# Shaping a nanobody against an EthD domain

How do you grip a surface where charge and grease sit side by side? Our target, an EthD domain-containing protein from leotiomyceta, poses that problem. A helix presents glutamates and a lysine among nonpolar side chains, and a nearby strand adds an arginine and aromatic rings. A binder has to accommodate them all while displacing the water around them.

The target sequence: MSVYIYVSYPRKEGATFNMDYYLTTHMKIVDTHWRPYGMKSWSVVEFPPNDPSGMHVQAIMLWDSVEAFEKAIAANIPEVMEDLQYYSSEPPVRWYGNVAKTSGEGI

The starting binder, a 117-residue nanobody: QVQLQESGGGLVQPGGSLRLSCAASGSSISIYIMGWYRQAPGKQRELVAAILTSGKTYYADSVKGRFTISRDNAKNTVYLQMNSLKPEDTAVYYCTAIDRLTKVFYWGQGTQVTVSS

The two are predicted to dock like this:
């Protein structure tokens, strides 16, 4: 069963986030190393300033299954797993959900 | 925080068997990806076997058909049954609990397995 995995970076006073690195370098690393494990697609959302949610950046990944994602994590690929230090001062918050229904194509 | 203690390592002849145990405390193993990794002298630590939160298992090609990972949630313990051991299996074996959401790895101290002819 396909899953969406959400990687969220809330706004926090004093926190830093290098959006250019994230979009050009980090997501390329993720795409290179995790697509073979069953990552199907991704989108990165940048939230408006002062958004009521308090959110700053969210990556949204579609995976073949939670098992595919867990296998990728267990592989412990250093280029992916150790890259946070280059773009974010803060760890993300993550969650996932099974895809219950989809309409349309693409996203 | 989960703490992990491996046991069951030792010296064994080629073709022999060993059963490793990993007793967990501080948290239930049911919420983690549980794994066994090994490191031989001069080599990088490598994944040997993993049991996912669903119970699905994965093995390195070098151990498929010879090693079996299992878990007992009631005893909060993970096992690695190692059959048909070869000298190439000589390494320190580490039990690992992996939080799939934070990507944090919790490691045991390791147990030595030596296969010598």
């Amino acid at each position: 069963m396909s899953v969406y995995i959400y990687v969220s970076y809330p706004r926090k006073e004093g926190a830093t986030f290098n959006m250019d690195y994230y979009l050009t370098t980090h997501m390329k690393i993720v795409d290179t190393h995790w697509r073979p494990y069953g990552m199907k697609s991704w989108s990165v959302v940048e939230f408006p300033p002062n958004d009521p949610s308090g959110m700053h950046v969210q990556a949204i990944m579609l995976w073949d299954s939670v098992e595919a994602f867990e296998k990728a994590i267990a592989a412990n690929i250093p280029e992916v797993m150790e890259d946070l230090q280059y773009y974010s001062s803060e760890p993300p918050v993550r969650w996932y959900g099974n895809v219950a229904k989809t309409s349309g194509e693409g996203i | 925080q989960v703490q992990l203690q491996e046991s069951g390592g030792g010296l064994v002849q080629p073709g022999g068997s060993l059963r490793l145990s990993c007793a967990a405390s501080g948290s239930s193993i049911s919420i983690y990806i549980m794994g066994w990794y090994r490191q031989a002298p001069g080599k990088q630590r490598e994944l040997v076997a993993a049991i996912l939160t669903s119970g699905k298992t994965y093995y390195a090609d070098s151990v498929k058909g010879r090693f079996t990972i299992s878990r007992d949630n009631a005893k909060n313990t993970v096992y690695l049954q190692m059959n048909s051991l070869k000298p190439e299996d000589t390494a320190v074996y580490y039990c690992t609990a992996i939080d799939r959401l934070t990507k944090v790895f919790y490691w045991g101290q390791g147990t030595q397995v030596t296969v010598s002819s």

Numbering runs sequentially along each chain, without an antibody scheme. Every structure here, and every gain, loss or tie, is a computational estimate rather than a measurement.

At the start, the binder's CDR2 loop lies along target E67, E70 and K71, while CDR3 reaches target I73, M81, R94 and Y96. Each variant makes one change to the working design, the best so far, and is compared with it.

## F to R at position 105

Changing F to R at position 105 is predicted to weaken binding greatly. The phenylalanine, in CDR3, rests against target I73, N76 and M81; with arginine, the model cannot place the binder reliably. A charge probably suits this largely nonpolar patch poorly.

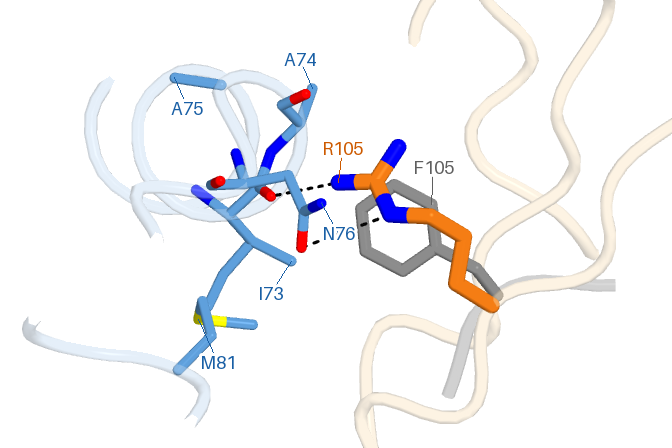
F to R at position 105 near target I73, N76 and M81, with the old side chain gray, the new one orange and target residues blue. Dashes in these pictures mark polar contacts in a single prediction; the text goes by what most predictions agree on, which may be fewer bonds.

## I to K at position 33

With I to K introduced at position 33, predicted affinity falls sharply. This CDR1 isoleucine lies against target E70 and I73. You might expect lysine to pair with the glutamate, but no dependable complex emerges. Perhaps the space cannot take a long, charged side chain.

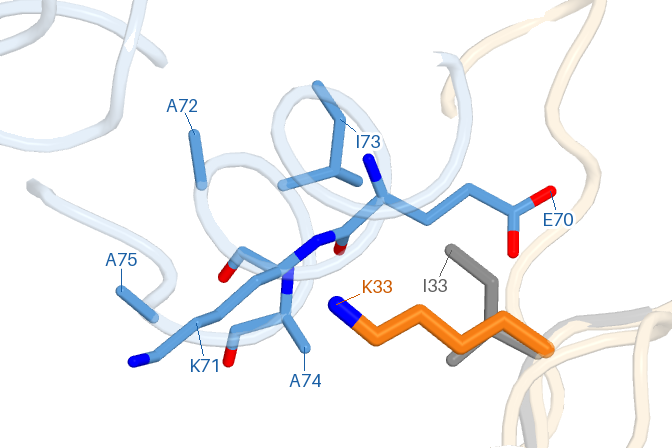
I to K at position 33, with the variant laid onto the earlier design's pose, near target E70, I73 and A74.

## K to E at position 56

Let's talk about K to E at position 56, which helps predicted binding. The CDR2 lysine leans on target E67 without forming a salt bridge. Glutamate keeps that contact, despite the like charge, and forms a salt bridge to target K71.

Elsewhere, binder S54 gains a hydrogen bond to target E67, binder L52 reaches target K71, and framework L47 meets target A74. These additions apparently outweigh the repulsion, and E56 enters the working design.

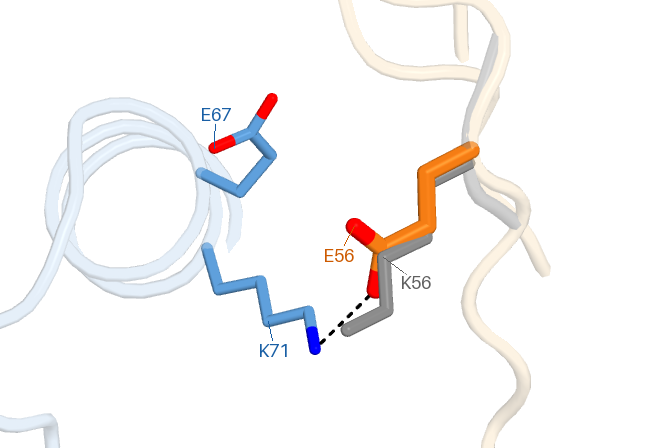
K to E at position 56, with target E67 and K71.

## Y to S at position 58

Y to S at position 58 leaves the binder's modelled hold about as it was. The CDR2 tyrosine lies against target K71, which serine only grazes, so the ring seems to contribute little overall. Tyrosine stays for now.

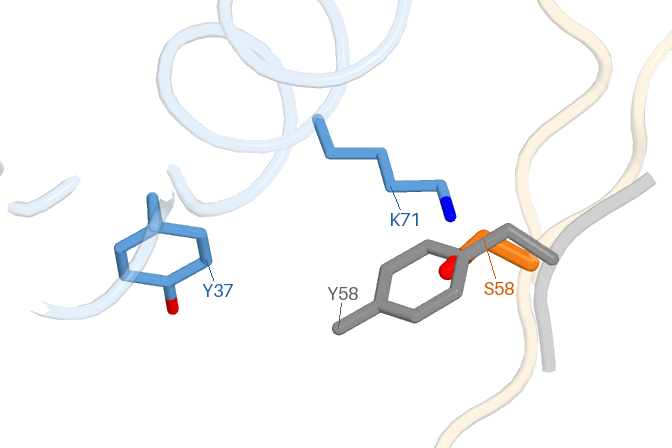
Y to S at position 58, with the target's Y37 and K71.

## S to Y at position 54

S to Y at position 54 severely weakens predicted binding. The CDR2 serine sits against target E67 and hydrogen-bonds to it, whereas tyrosine leaves the binding arrangement uncertain. Both carry a hydroxyl, but tyrosine holds it at the end of a bulky ring, which may not fit here.

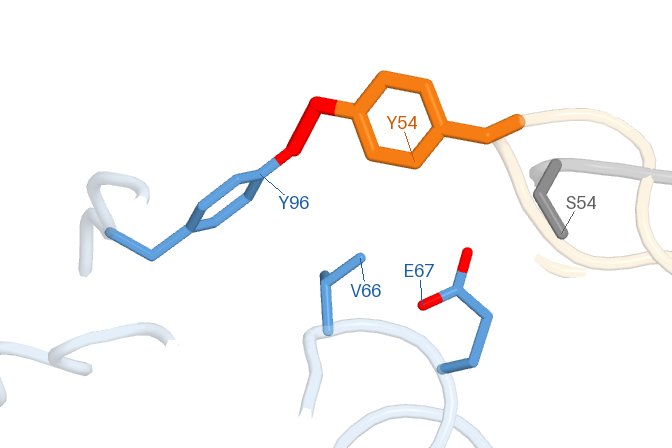
S to Y at position 54, with target V66, E67 and Y96.

## F to Y at position 105

With F to Y introduced at position 105, computed affinity drops steeply. We add just a hydroxyl to the ring that meets target I73, N76 and M81, yet the model no longer settles on a complex. Being aromatic is evidently not enough; the hydroxyl may lack room or a hydrogen-bond partner.

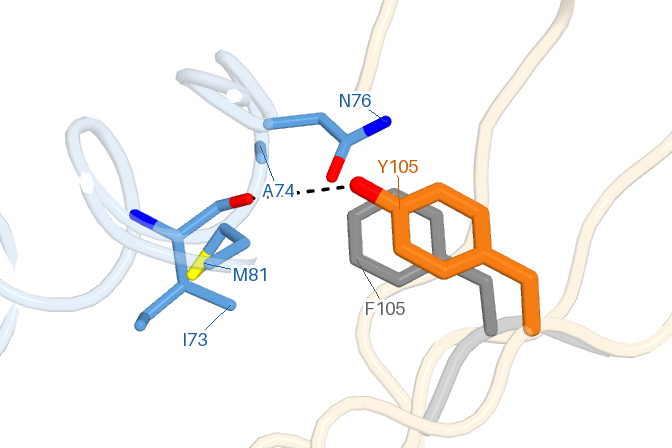
F to Y at position 105, with target I73, A74, N76 and M81.

## F to D at position 105

Consider F to D at position 105, which badly hurts predicted binding. Aspartate removes the ring from target I73, N76 and M81, and again there is no trustworthy placement. A positive charge, a negative charge and an added hydroxyl all fare poorly, suggesting that this patch wants a wholly nonpolar partner.

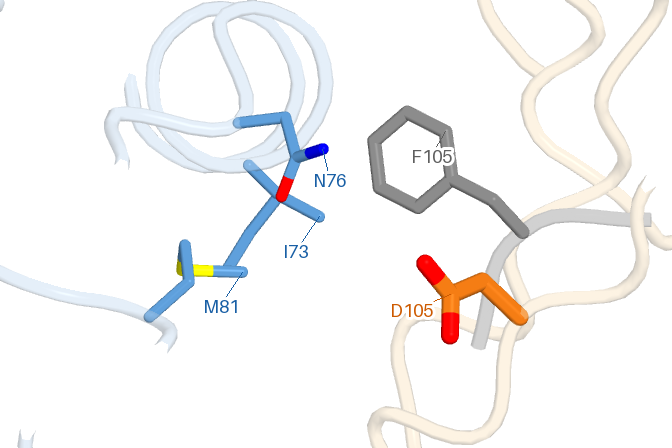
F to D at position 105, with target I73, N76 and M81.

## T to L at position 102

T to L at position 102 loosens the predicted hold relative to the working design. This CDR3 threonine now only brushes target R94, and leucine does the same. The contacts don't explain the loss.

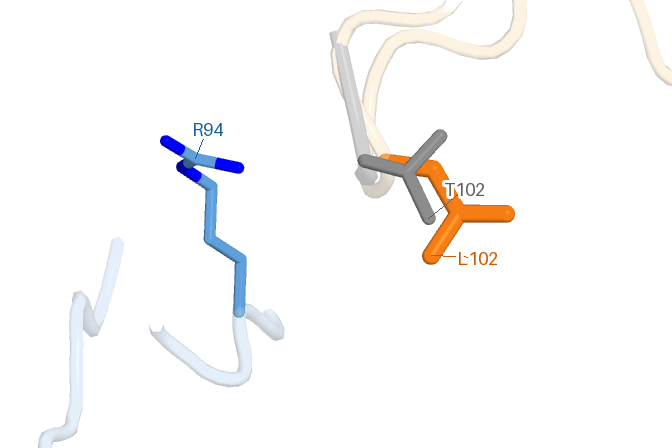
T to L at position 102, beside target R94.

## Y to D at position 58

Y to D at position 58 is expected to improve binding. Like tyrosine, aspartate lies against target K71. A negative charge near that lysine could be helpful, but no salt bridge appears, so the cause remains uncertain. We carry D58 forward.

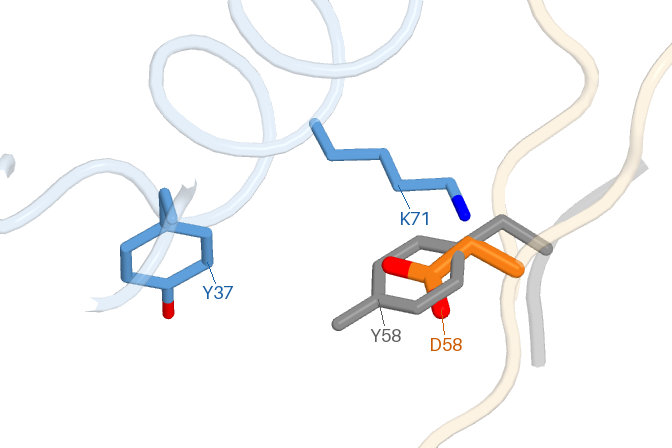
Y to D at position 58, with the target's Y37 and K71.

## A to H at position 50

With A to H introduced at position 50, modelled affinity falls a long way. This CDR2 alanine makes only glancing contact with target A74, which might suggest a gap to fill. With histidine, though, the binder has no convincing position on the target. The ring probably needs more room than there is.

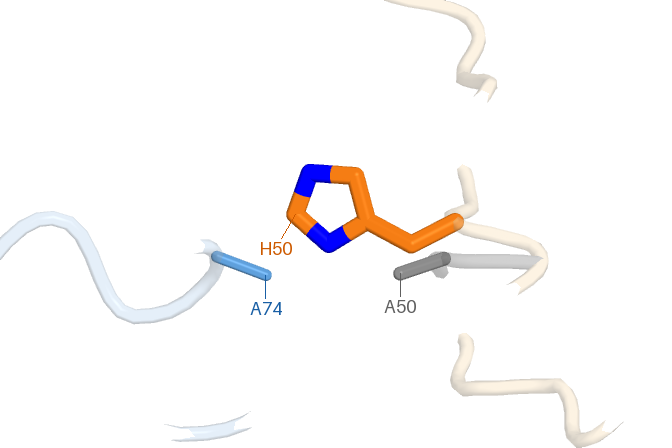
A to H at position 50, beside target A74.

## T to V at position 102

Now take T to V at position 102, which hurts predicted binding. Valine has nearly the shape of threonine and skims target R94 just as lightly. Next door, however, binder L101 loses its backbone hydrogen bond to target R94. Replacing the hydroxyl with a methyl may subtly shift the loop.

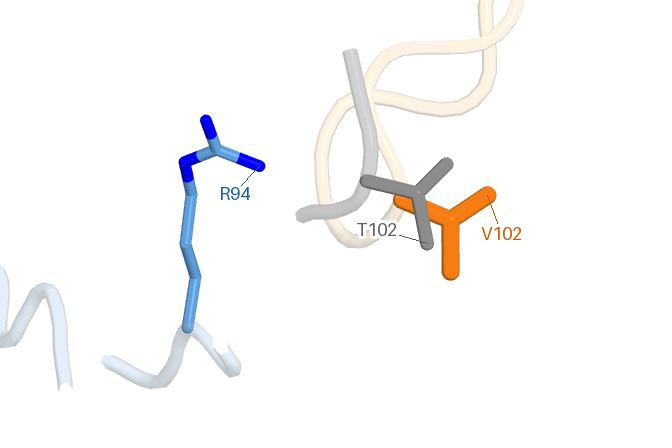
T to V at position 102, beside target R94.

## T to I at position 102

T to I at position 102 leaves the computed grip looser. Threonine's faint contact with target R94 gives way to no lasting contact at all. Leucine, valine and isoleucine all lack the hydroxyl and all lose ground, so it may support the loop's shape or its exposure to water. We keep threonine.

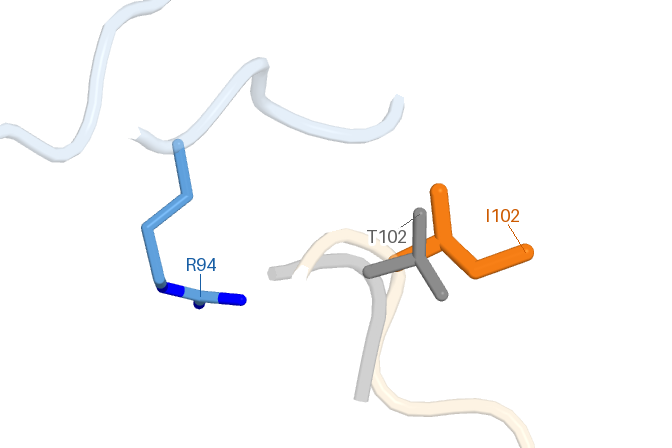
T to I at position 102, beside target R94.

## K to M at position 103

K to M at position 103 strengthens predicted binding. The CDR3 lysine runs past target I73 and M81, bringing its positive charge close to target R94. Methionine keeps those contacts, sheds the charge, and also reaches target W34 and F69.

The likely benefit is twofold: less repulsion, and a flexible nonpolar chain in a hydrophobic pocket. M103 joins the working design.

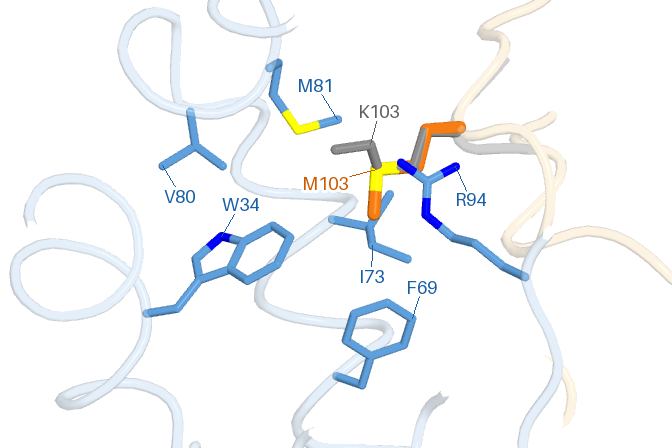
K to M at position 103, among target W34, F69, I73, V80, M81 and R94.

## L to N at position 52

With L to N introduced at position 52, expected affinity drops heavily. The CDR2 leucine spans target E67, E70 and K71. Asparagine keeps only E70, although it gains a hydrogen bond there.

Binder T53 also loses its backbone hydrogen bond to target E70, while binder I33 and L47 lose touch with target I73 and A74, respectively. Charged residues have carbon stems too, and leucine's fit against them seems to seat the surrounding interface.

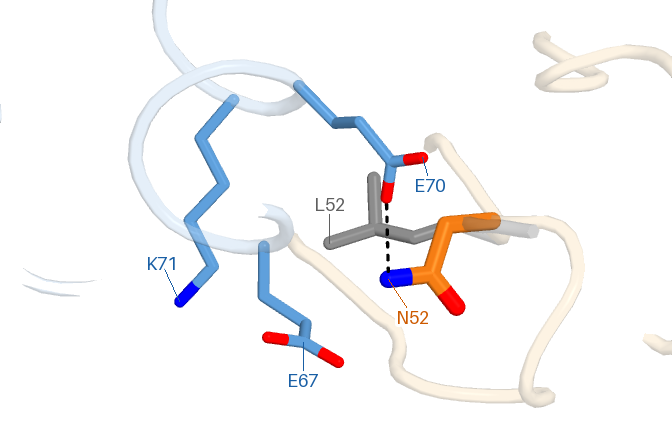
L to N at position 52, with target E67, E70 and K71.

## T to Y at position 57

Let's look at T to Y at position 57, which leaves predicted binding essentially unchanged. The CDR2 threonine has no consistent contact with the target, and tyrosine only just reaches target K71. The position appears peripheral, and threonine stays.

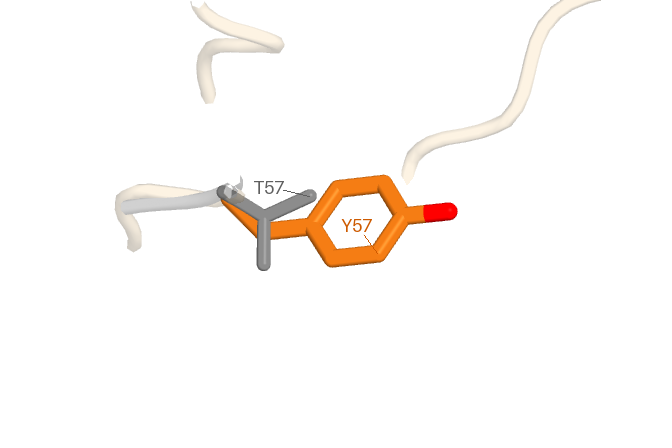
T to Y at position 57, with no target residue close enough to be drawn.

## R to F at position 100

R to F at position 100 tightens the modelled hold. This CDR3 arginine forms a salt bridge with target E70 and a hydrogen bond with target Y96. Phenylalanine gives up both bonds but still lies against both residues, and adds target V66, F69 and I73. Binder L101 gains contact with target W95, while binder I33 loses target I73.

Why would that trade pay? Charged groups must shed water to pair up, so covering this nonpolar surface is plausibly worth more than the salt bridge. F100 goes into the working design.

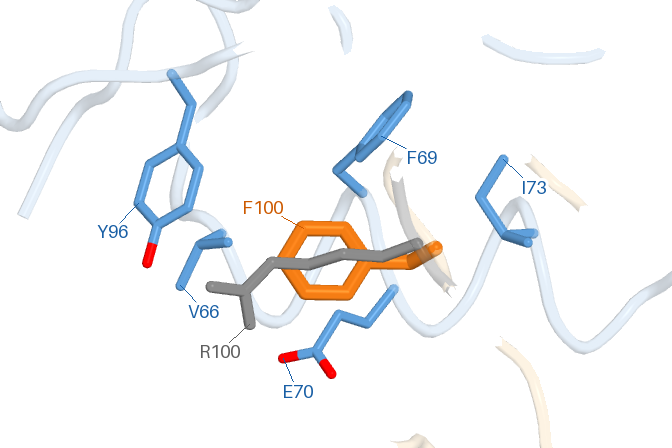
R to F at position 100, among target V66, F69, E70, I73 and Y96.

## D to A at position 58

D to A at position 58 has no clear effect on predicted binding. Alanine still meets target K71, though binder L101 slips away from target W95. This tie argues against charge as the main reason for aspartate's earlier gain. Since serine merely matched tyrosine, small size isn't a full explanation either. D58 remains.

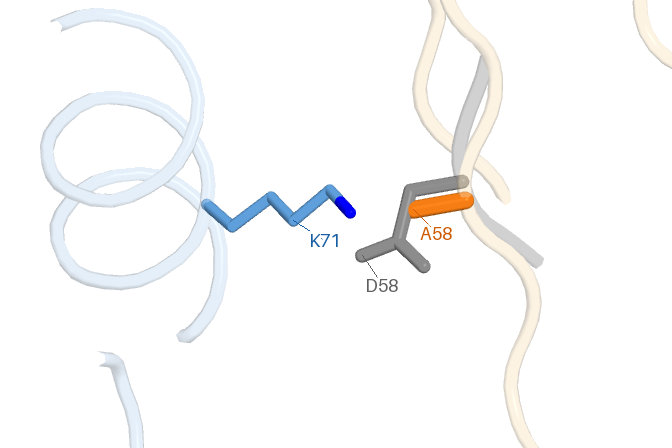
D to A at position 58, beside target K71.

## I to V at position 33

With I to V introduced at position 33, computed affinity holds roughly steady. Isoleucine now rests only on target E70, and valine preserves that contact with one carbon fewer. The extra carbon seems dispensable, but with nothing gained, I33 stays.

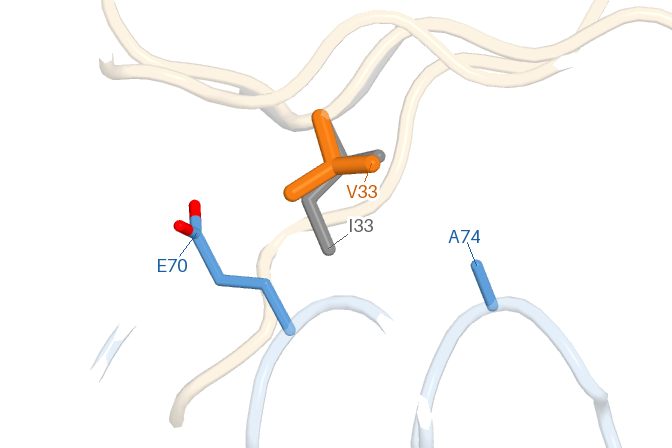
I to V at position 33, with target E70 and A74.

## I to G at position 33

Let's turn to I to G at position 33, which hurts predicted binding. Without a side chain, the contact with target E70 disappears. Binder T53 also stops nestling against target E70, and binder F100 loses target V66 and F69. Taken with lysine and valine, this suggests that a compact, branched, nonpolar residue here braces its neighbors.

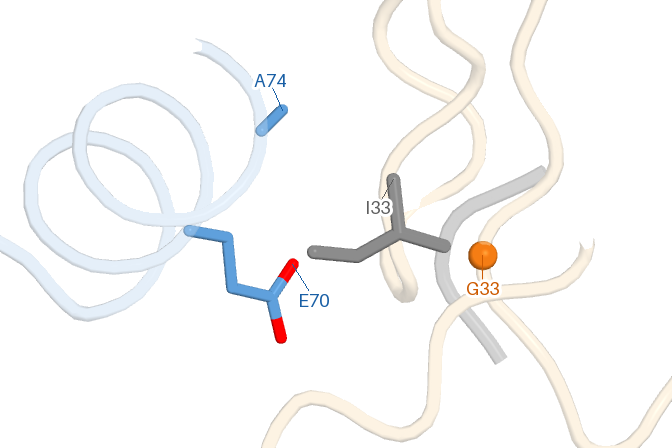
I to G at position 33, with target E70 and A74.

## What this target wants from a binder

The best design overall combines K to E at position 56, Y to D at position 58, K to M at position 103 and R to F at position 100. Its predicted binding is far better than the starting nanobody's, and its interface is modelled with confidence.

The final sequence: QVQLQESGGGLVQPGGSLRLSCAASGSSISIYIMGWYRQAPGKQRELVAAILTSGETDYADSVKGRFTISRDNAKNTVYLQMNSLKPEDTAVYYCTAIDFLTMVFYWGQGTQVTVSS

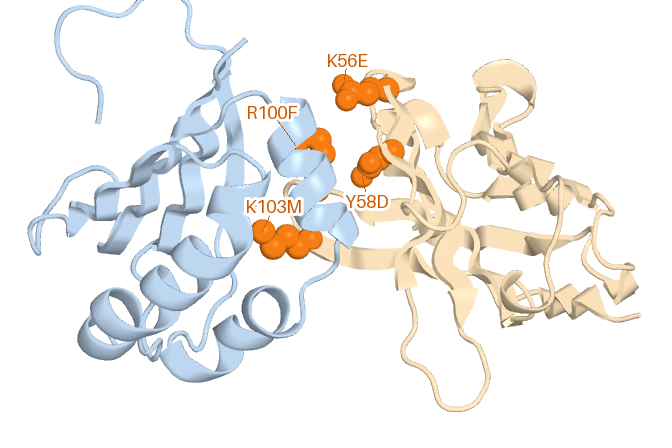
The final complex, with the target pale blue, the binder pale orange and the side chains that differ from the start as orange spheres.

In CDR3, the predictions favor nonpolar side chains around target I73. Binder F100 covers target V66, F69 and Y96; binder M103 reaches target W34, M81 and R94; and binder F105 meets target N76 and M81. Between them, binder L101 makes a backbone hydrogen bond to target R94, and position 102 does best as threonine.

Along the helix, they favor leucine at binder position 52 across the stems of the charged residues, a small serine at 54 bonding to target E67, and glutamate at 56 pairing with target K71. Position 33 suits isoleucine or valine, 58 takes aspartate or alanine, and 57 tolerates threonine or tyrosine. Binder T53 hydrogen-bonds to target E70, and framework Y37 to the backbone of target A74, though neither is varied here.

The predictions argue against positive charge at binder positions 33, 56, 100 and 103, bulky rings at 50 and 54, and charge or even an added hydroxyl at 105. They also disfavor glycine at 33, asparagine at 52 and aliphatic replacements at 102. Above all, they favor keeping close nonpolar contact, even when giving it up would buy a hydrogen bond or a salt bridge.